A phenylalanine in a loop just beyond a helix, flanked by an aspartate and a proline, marked the site on the target, a RelE/ParE family toxin from a type II toxin-antitoxin system of Sphingomonas adhaesiva. The binder was an antibody Fv, its VH and VL each numbered sequentially. All structures and binding effects described here were computed, and none was measured.

Target sequence: MYRDGLERHGVDQAEAYAAGFWETVAFLADFPRAARLRQEVDPPVRAHPYRSHLIVYEIEEDGIAILRIPHAREVWAAD

Starting Fv: VH: EVQLVQSGAEVKKPGESLKISCKGSGYTFTNSYIGWVRQMPGKGLEWMGFIYPEDSKTNYAPSFQGQVTISADKSISTAYLQWSSLKASDTAMYYCAREDVDEPYPMYDSWGQGTLVTVSS VL: DIQMTQSPSSLSASVGDRVTITCRASQSINDFLAWYQQKPGKAPKLLIYAASTLQSGVPSRFSGSGSGTDFTLTISSLQPEDFATYYCQQLHSRFYTFGQGTKVEIK

Structure prediction before any mutation:
Amino acid sequence: MYRDGLERHGVDQAEAYAAGFWETVAFLADFPRAARLRQEVDPPVRAHPYRSHLIVYEIEEDGIAILRIPHAREVWAAD
Amino acid sequence: EVQLVQSGAEVKKPGESLKISCKGSGYTFTNSYIGWVRQMPGKGLEWMGFIYPEDSKTNYAPSFQGQVTISADKSISTAYLQWSSLKASDTAMYYCAREDVDEPYPMYDSWGQGTLVTVSS
Amino acid sequence: DIQMTQSPSSLSASVGDRVTITCRASQSINDFLAWYQQKPGKAPKLLIYAASTLQSGVPSRFSGSGSGTDFTLTISSLQPEDFATYYCQQLHSRFYTFGQGTKVEIK
Repeated sequence: MYRDGLERHGVDQAEAYAAGFWETVAFLADFPRAARLRQEVDPPVRAHPYRSHLIVYEIEEDGIAILRIPHAREVWAAD
Repeated sequence: EVQLVQSGAEVKKPGESLKISCKGSGYTFTNSYIGWVRQMPGKGLEWMGFIYPEDSKTNYAPSFQGQVTISADKSISTAYLQWSSLKASDTAMYYCAREDVDEPYPMYDSWGQGTLVTVSS
Repeated sequence: DIQMTQSPSSLSASVGDRVTITCRASQSINDFLAWYQQKPGKAPKLLIYAASTLQSGVPSRFSGSGSGTDFTLTISSLQPEDFATYYCQQLHSRFYTFGQGTKVEIK
């Protein structure tokens, strides 16, 4: 009982995190110009934070193309 | 020079329909999301939703989904907020606001003057 | 939905006072936060976006700080024209939500 409750709690937290991530991706796919525009790169890209990660993408005709999802502390290293 | 000009005040009865407008000028109208915000008498701001006028795709707050219709006519740079059947509880000030999609960060940088809608018997 | 809670709901202050208003998000919004000023009978006016960036034409006595869930609007020396209601808004999630507002009144 005790061990099962703790294991289910951890799984529930992981599922909530993943659900929120995909909700965010769905939002960006529906409204790709809502995210921050990164004009310092050429061509410009869009970047939107989710929790400790940054969703970096470019706009396509019928959605978005996710380029990378760095951890927020690692964003400067990627550039 | 960016301006959002809204249609005039409305006095209506419960059950009537209404469509109010927000006309943008001084910028490329299709280069923005246009949001609608309700303010009930003596209350705070409530976000209702927005539209992307280029493709007319709409995004509604859950509490307003199915309660109002947001639309746009990009050929005349105008967004609309519409009720099919007004209720007394729809009595409020309604603002439109612009989010410029070319700014590096989202915000409502320009607002219409508001349209007062009064619904009473 | 991300809930935005402002504190206090109202305050009384004198000209020259330092005023601090807080806004708390129910989950992280990074720095996707704007502050607005609204005077009676007028449309809201943007003061600050990106949590801390001052909008063009806004006096420098206004400042914003915070990231994640806790945000602060500060007026360093309150002026007569600053008596108004202030709103925060998150623009991070699909549904852009406002705080309930903070009314700043003359003492």

Each mutant was built on, and compared with, the best design so far, called the incumbent.

VL Arg94→Gln, in CDR-L3, was predicted to be severely damaging. The arginine had formed a salt bridge with target Asp30, hydrogen-bonded to the Ala26 backbone and packed against Phe27, all on the target's helix. Shorter, neutral glutamine cannot pair charges with aspartate, which may explain why no reliable complex emerged.

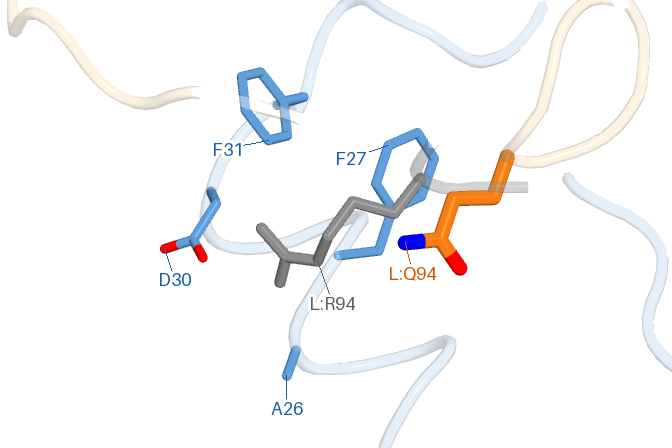
VL Arg94→Gln beside target Ala26, Phe27, Asp30 and Phe31, with the old side chain gray, the new one orange and target residues blue. Here and below, any dashes link polar atoms that lie close in one sampled model; the text goes by what most predictions agree on, which may be fewer bonds.

Predicted affinity increased with VL Ala50→Ser in CDR-L2. Neither residue touched the target consistently, so the contacts did not explain the gain. This mutant became the incumbent.

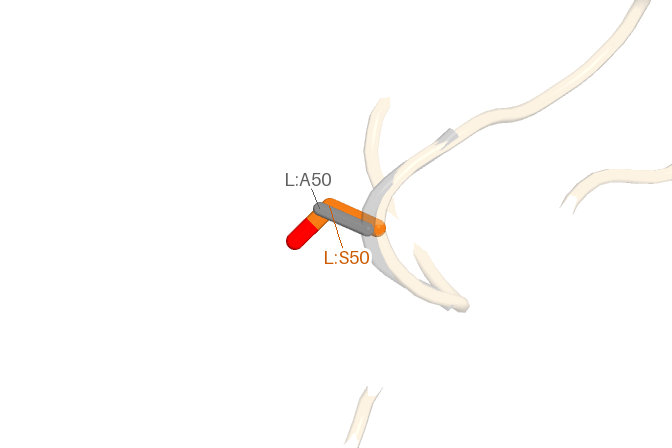
VL Ala50→Ser, with no target residue near enough to be drawn.

With VL Arg94→Tyr, predicted affinity decreased steeply. A ring might have suited target Phe27, but tyrosine has no positive charge for Asp30, and the Fv could not be placed with confidence.

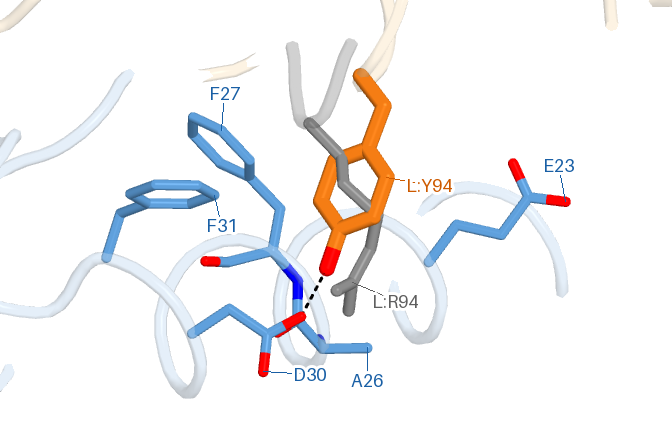
VL Arg94→Tyr with target Glu23, Ala26, Phe27, Asp30 and Phe31.

VH Tyr33→Thr, in CDR-H1, was predicted to be highly damaging. The tyrosine had lain against target Phe31, Arg33 and Ala34 while hydrogen-bonding to the backbone of Phe31 and Arg33. Threonine retains a hydroxyl but probably lacked the reach and surface to engage this loop, and the binding mode became uncertain.

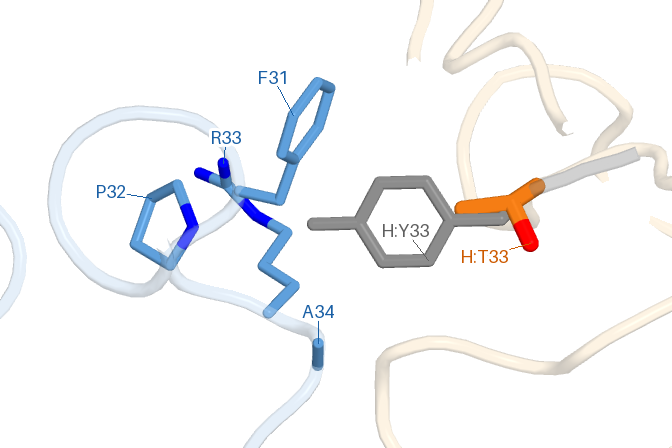
VH Tyr33→Thr, overlaid on the earlier pose, with target Phe31, Pro32, Arg33 and Ala34.

A large decrease in predicted affinity followed VL Asn30→Leu in CDR-L1. Asparagine had packed against target Pro49, something leucine might also be expected to do, yet no dependable pose resulted. The packing alone did not explain this, though the polar amide may have mattered.

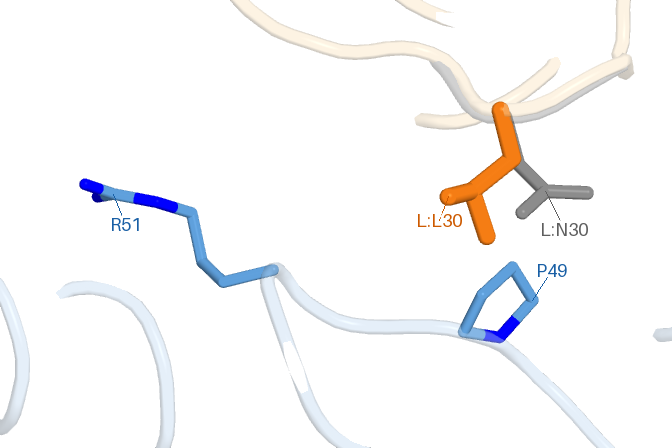
VL Asn30→Leu, overlaid on the earlier pose, near target Pro49 and Arg51.

VH Asp102→Glu, in CDR-H3, was predicted to be tolerated, with essentially no change. Both acids only grazed target Leu37 and Gln39, so the extra methylene apparently had little to gain or disturb. The incumbent stayed.

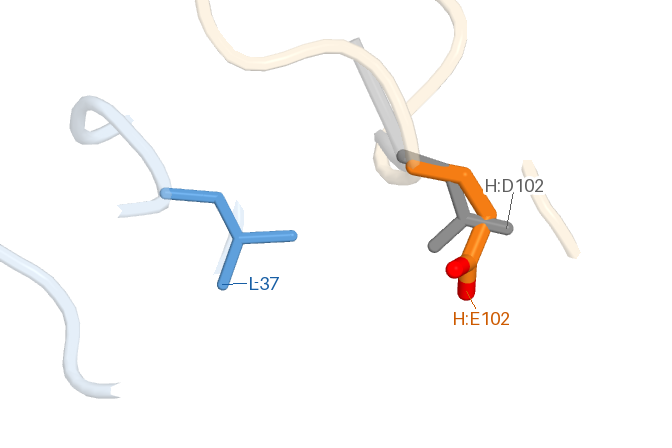
VH Asp102→Glu near target Leu37.

The triple mutant VH Tyr52→Phe/VL His92→Leu/VL Ser93→Gly was predicted to be very damaging. In CDR-H2, Tyr52 had packed against and hydrogen-bonded to target Arg33. In CDR-L3, His92 had bonded through its backbone to target His48 and also to the backbone of Pro49, while Ser93 had brushed Phe27. Stripping out these polar side chains could explain the lack of a credible complex, but no single substitution could be blamed.

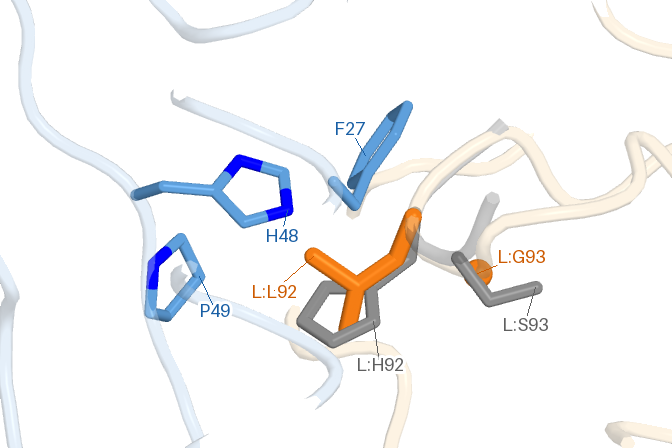
VL His92→Leu/Ser93→Gly, overlaid on the earlier pose, with target Phe27, His48 and Pro49.

Predicted affinity decreased sharply for VH Asn59→Thr in CDR-H2, and the pose became unreliable. Asparagine had rested against target Phe31. Threonine branches closer to the backbone and may have fitted that ring less well.

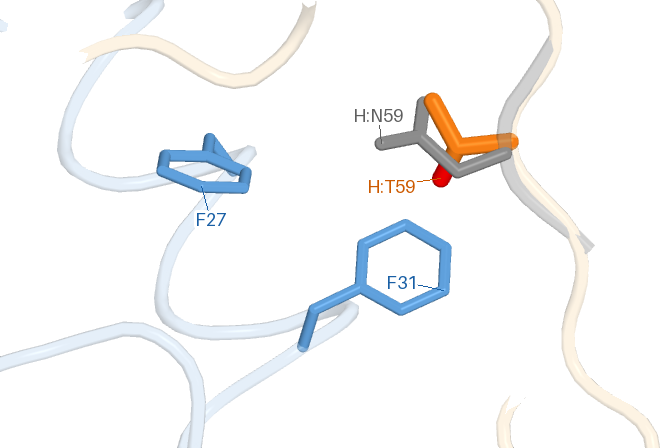
VH Asn59→Thr, overlaid on the earlier pose, beside target Phe27 and Phe31.

VL Arg94→Phe was predicted to be strongly damaging and gave no trustworthy pose. Phenylalanine can supply neither the salt bridge to target Asp30 nor a side-chain hydrogen bond to Ala26. Together with glutamine and tyrosine, it suggested that neither polarity nor bulk could replace the charged guanidinium group.

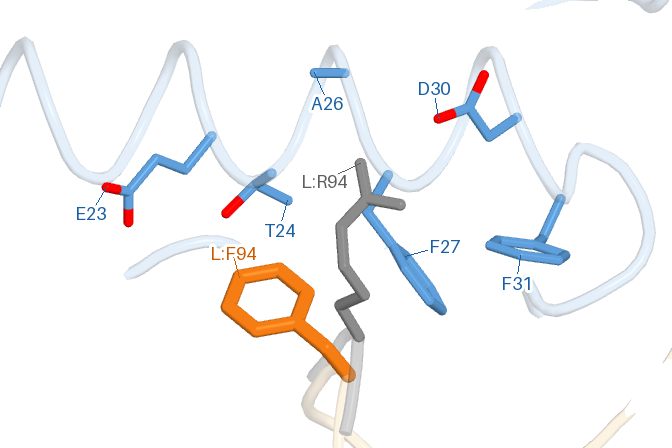
VL Arg94→Phe with target Glu23, Thr24, Ala26, Phe27, Asp30 and Phe31.

VL Tyr96→Ile, in CDR-L3, brought a major decrease in predicted affinity. Tyrosine had only skimmed target Ala34, too little to account for the loss of a well-defined complex. This position commonly lies where VL meets VH, so the ring may have supported the binding loops.

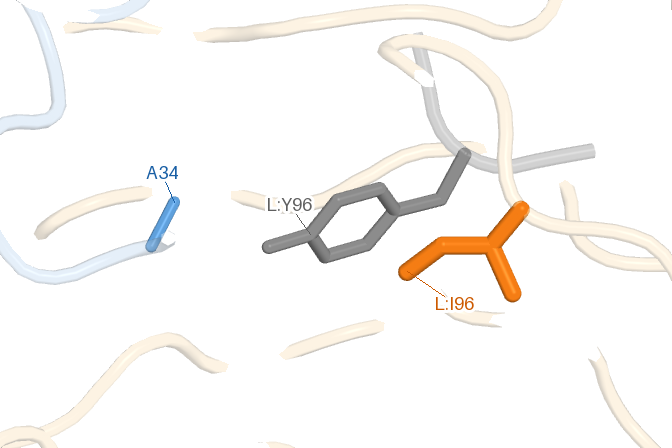
VL Tyr96→Ile near target Ala34.

Together, VH Asn59→Tyr/VH Tyr105→Asp/VL Phe32→Lys were predicted to be severely damaging. The original residues had packed against target Phe31, Arg36 and the His48–Pro49 pair, respectively. Tyrosine may have crowded Phe31, or lysine may have been unwelcome on an arginine-rich surface, but the individual effects were inseparable and no pose was convincing.

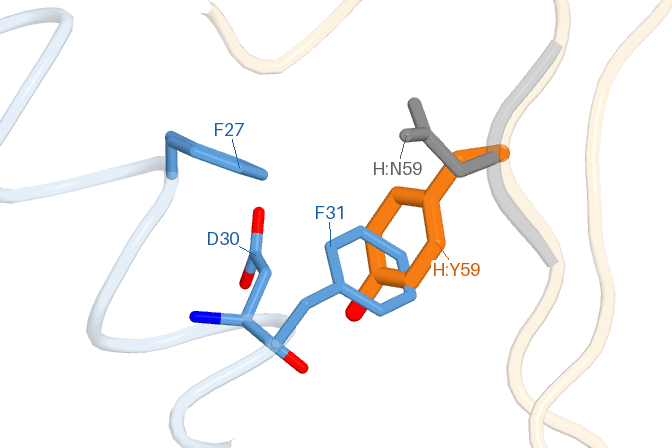
VH Asn59→Tyr, overlaid on the earlier pose, with target Phe27, Asp30 and Phe31.

For VH Phe50→Val/Thr58→Leu/Pro104→Trp, predicted affinity decreased greatly. In CDR-H2, Phe50 had packed against target Phe31, which Thr58 scarcely reached, while Pro104 in CDR-H3 had shared a backbone hydrogen bond with target Leu37. The mutant's placement was uncertain. Removing an aromatic partner of Phe31 and forcing a bulky ring into CDR-H3 were both plausible causes.

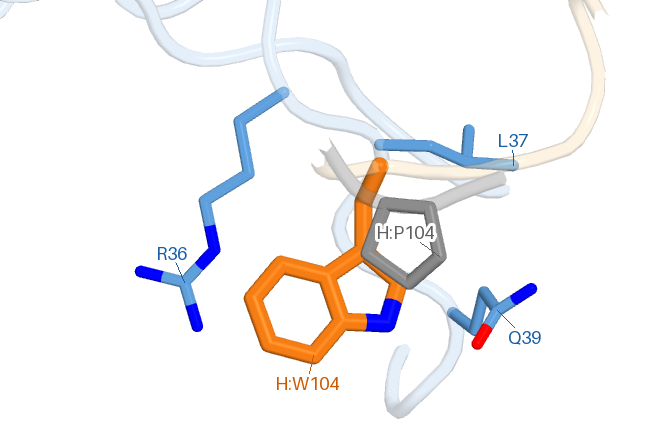
VH Pro104→Trp, overlaid on the earlier pose, with target Arg36, Leu37 and Gln39.

VL Phe32→Met, in CDR-L1, was predicted to be strongly advantageous. Methionine kept the packing against target His48 and Pro49. Nearby, VL Asn30 gained a hydrogen bond to the backbone of target Arg51, and VL His92 now packed against His48. A flexible, still hydrophobic side chain may have let its neighbours settle closer than the rigid ring allowed. This mutant took over as incumbent.

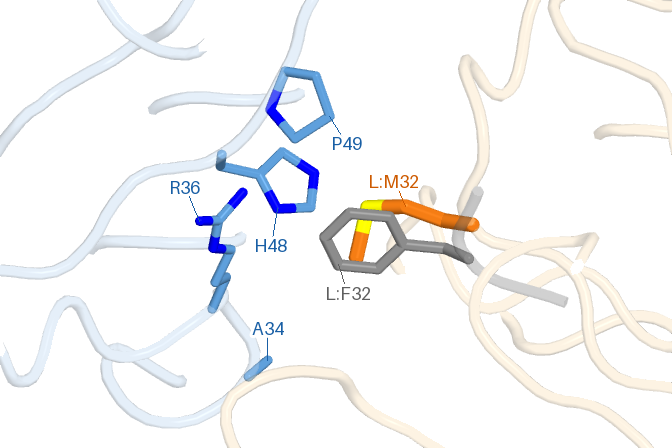
VL Phe32→Met with target Ala34, Arg36, His48 and Pro49.

VH Pro104→Gln was predicted to be tolerated, leaving affinity about level. In this background, both proline and glutamine made only glancing contact with target Arg36 and Leu37, suggesting that the proline ring was dispensable. The incumbent was retained.

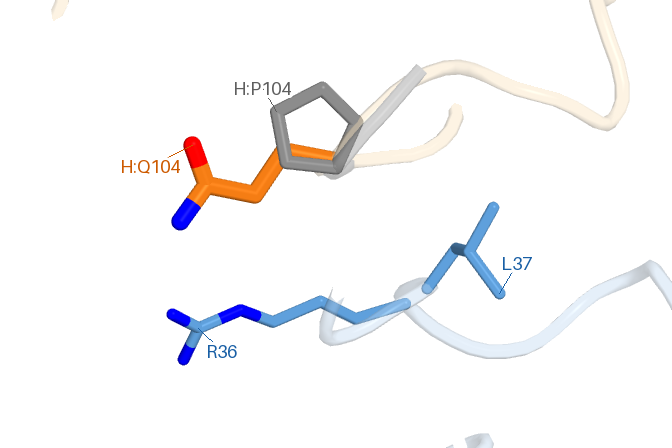
VH Pro104→Gln near target Arg36 and Leu37.

Combining VH Tyr33→Lys/VL Asp31→Asn/VL Leu91→Tyr caused a steep decrease in predicted affinity, with no reliable pose. Asp31 in CDR-L1 had lacked a steady contact, and Leu91 in CDR-L3 had merely brushed target His48. Suspicion therefore fell on exchanging the well-connected Tyr33 for a positive charge near target Arg33, although that change was not isolated.

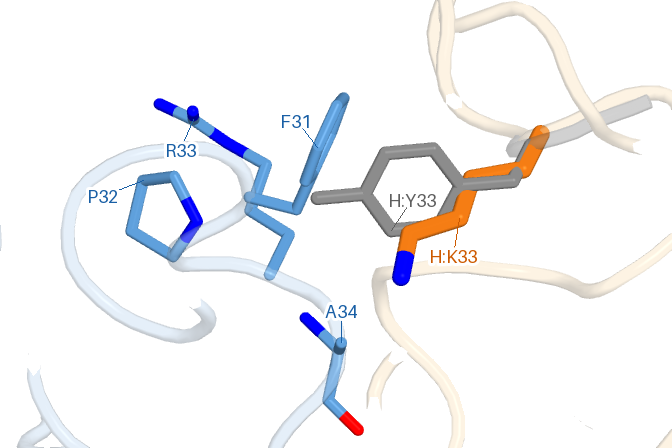
VH Tyr33→Lys, overlaid on the earlier pose, with target Phe31, Pro32, Arg33 and Ala34.

VL Arg94→Gln, now on the incumbent carrying VL Ser50 and Met32, was predicted to be damaging, though less drastically than before. Glutamine still packed against target Phe27, but the Asp30 salt bridge and Ala26 hydrogen bond disappeared, and VL His92 stopped packing against target Pro49. The improved interface apparently held the pose without making up for the arginine.

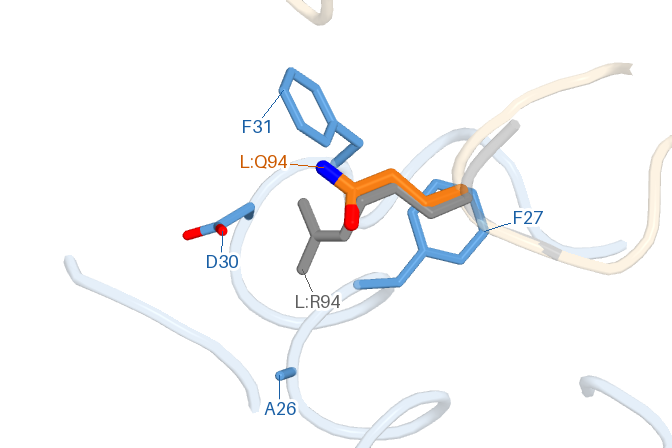
VL Arg94→Gln with target Ala26, Phe27, Asp30 and Phe31.

VH Tyr33→Gly was predicted to be extremely damaging, and the complex could not be modelled confidently. Glycine offers no side chain to cover target Phe31, Arg33 and Ala34 or to bond to their backbone. Like threonine and lysine, it pointed to a need for both ring and hydroxyl.

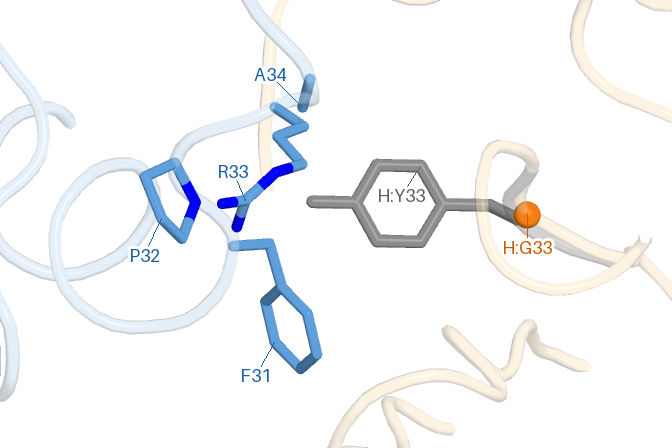
VH Tyr33→Gly, overlaid on the earlier pose, with target Phe31, Pro32, Arg33 and Ala34.

Predicted affinity increased with VH Pro104→Gln/VH Tyr105→Glu/VL Ser50→Asp. Glu105 traded tyrosine's packing against target Arg36 for a salt bridge, and Asp50 paired with the same arginine, where serine had made no steady contact. VH Pro106 also came to pack against Arg36, while Gln104 lightly touched the target from Arg36 to Glu40. Since Pro104→Gln alone had been neutral, charge complementarity was the likely explanation, though neither acid was tested singly. All three substitutions were kept.

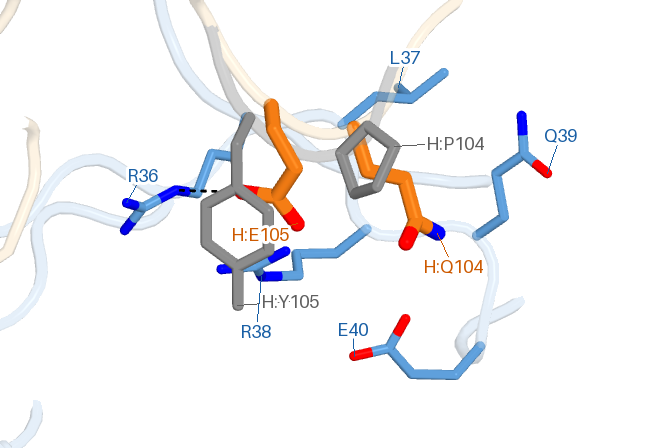
VH Pro104→Gln/Tyr105→Glu with target Arg36, Leu37, Arg38, Gln39 and Glu40.

That mutant was the best design overall, with a confidently modelled interface and far higher predicted affinity than the starting Fv. It carried VH Pro104→Gln/Tyr105→Glu and VL Phe32→Met/Ala50→Asp, the last by way of serine. In its model, VL Asp31 also formed a salt bridge with target Arg36, and VL Met32 packed against that arginine.

Final Fv: VH: EVQLVQSGAEVKKPGESLKISCKGSGYTFTNSYIGWVRQMPGKGLEWMGFIYPEDSKTNYAPSFQGQVTISADKSISTAYLQWSSLKASDTAMYYCAREDVDEQEPMYDSWGQGTLVTVSS VL: DIQMTQSPSSLSASVGDRVTITCRASQSINDMLAWYQQKPGKAPKLLIYDASTLQSGVPSRFSGSGSGTDFTLTISSLQPEDFATYYCQQLHSRFYTFGQGTKVEIK

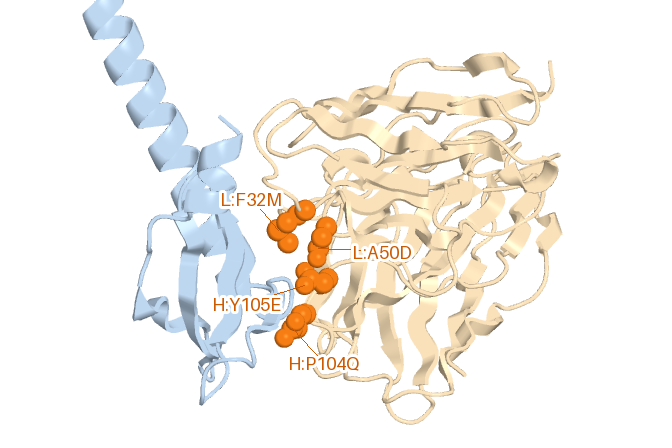
The final complex, with the target pale blue, the Fv pale orange and side chains that differ from the start shown as orange spheres.

The predictions favored a binder that covered the target's Phe31–Ala34 loop with tyrosine at VH 33 and asparagine at VH 59, supported by VH Phe50 and Tyr52, which were changed only in combinations. They favored arginine at VL 94 for target Asp30, and flexible, hydrophobic methionine at VL 32 for His48 and Pro49, flanked by polar VL Asn30 and His92. Around target Arg36, they favored acidic side chains, as at VH 105, VL 31 and VL 50, while VH 102 and 104 allowed some variation. They argued against shrinking VH Tyr33, neutralizing VL Arg94, putting threonine at VH 59 or leucine at VL 30, and assuming that a lightly contacting residue such as VL Tyr96 was free to change.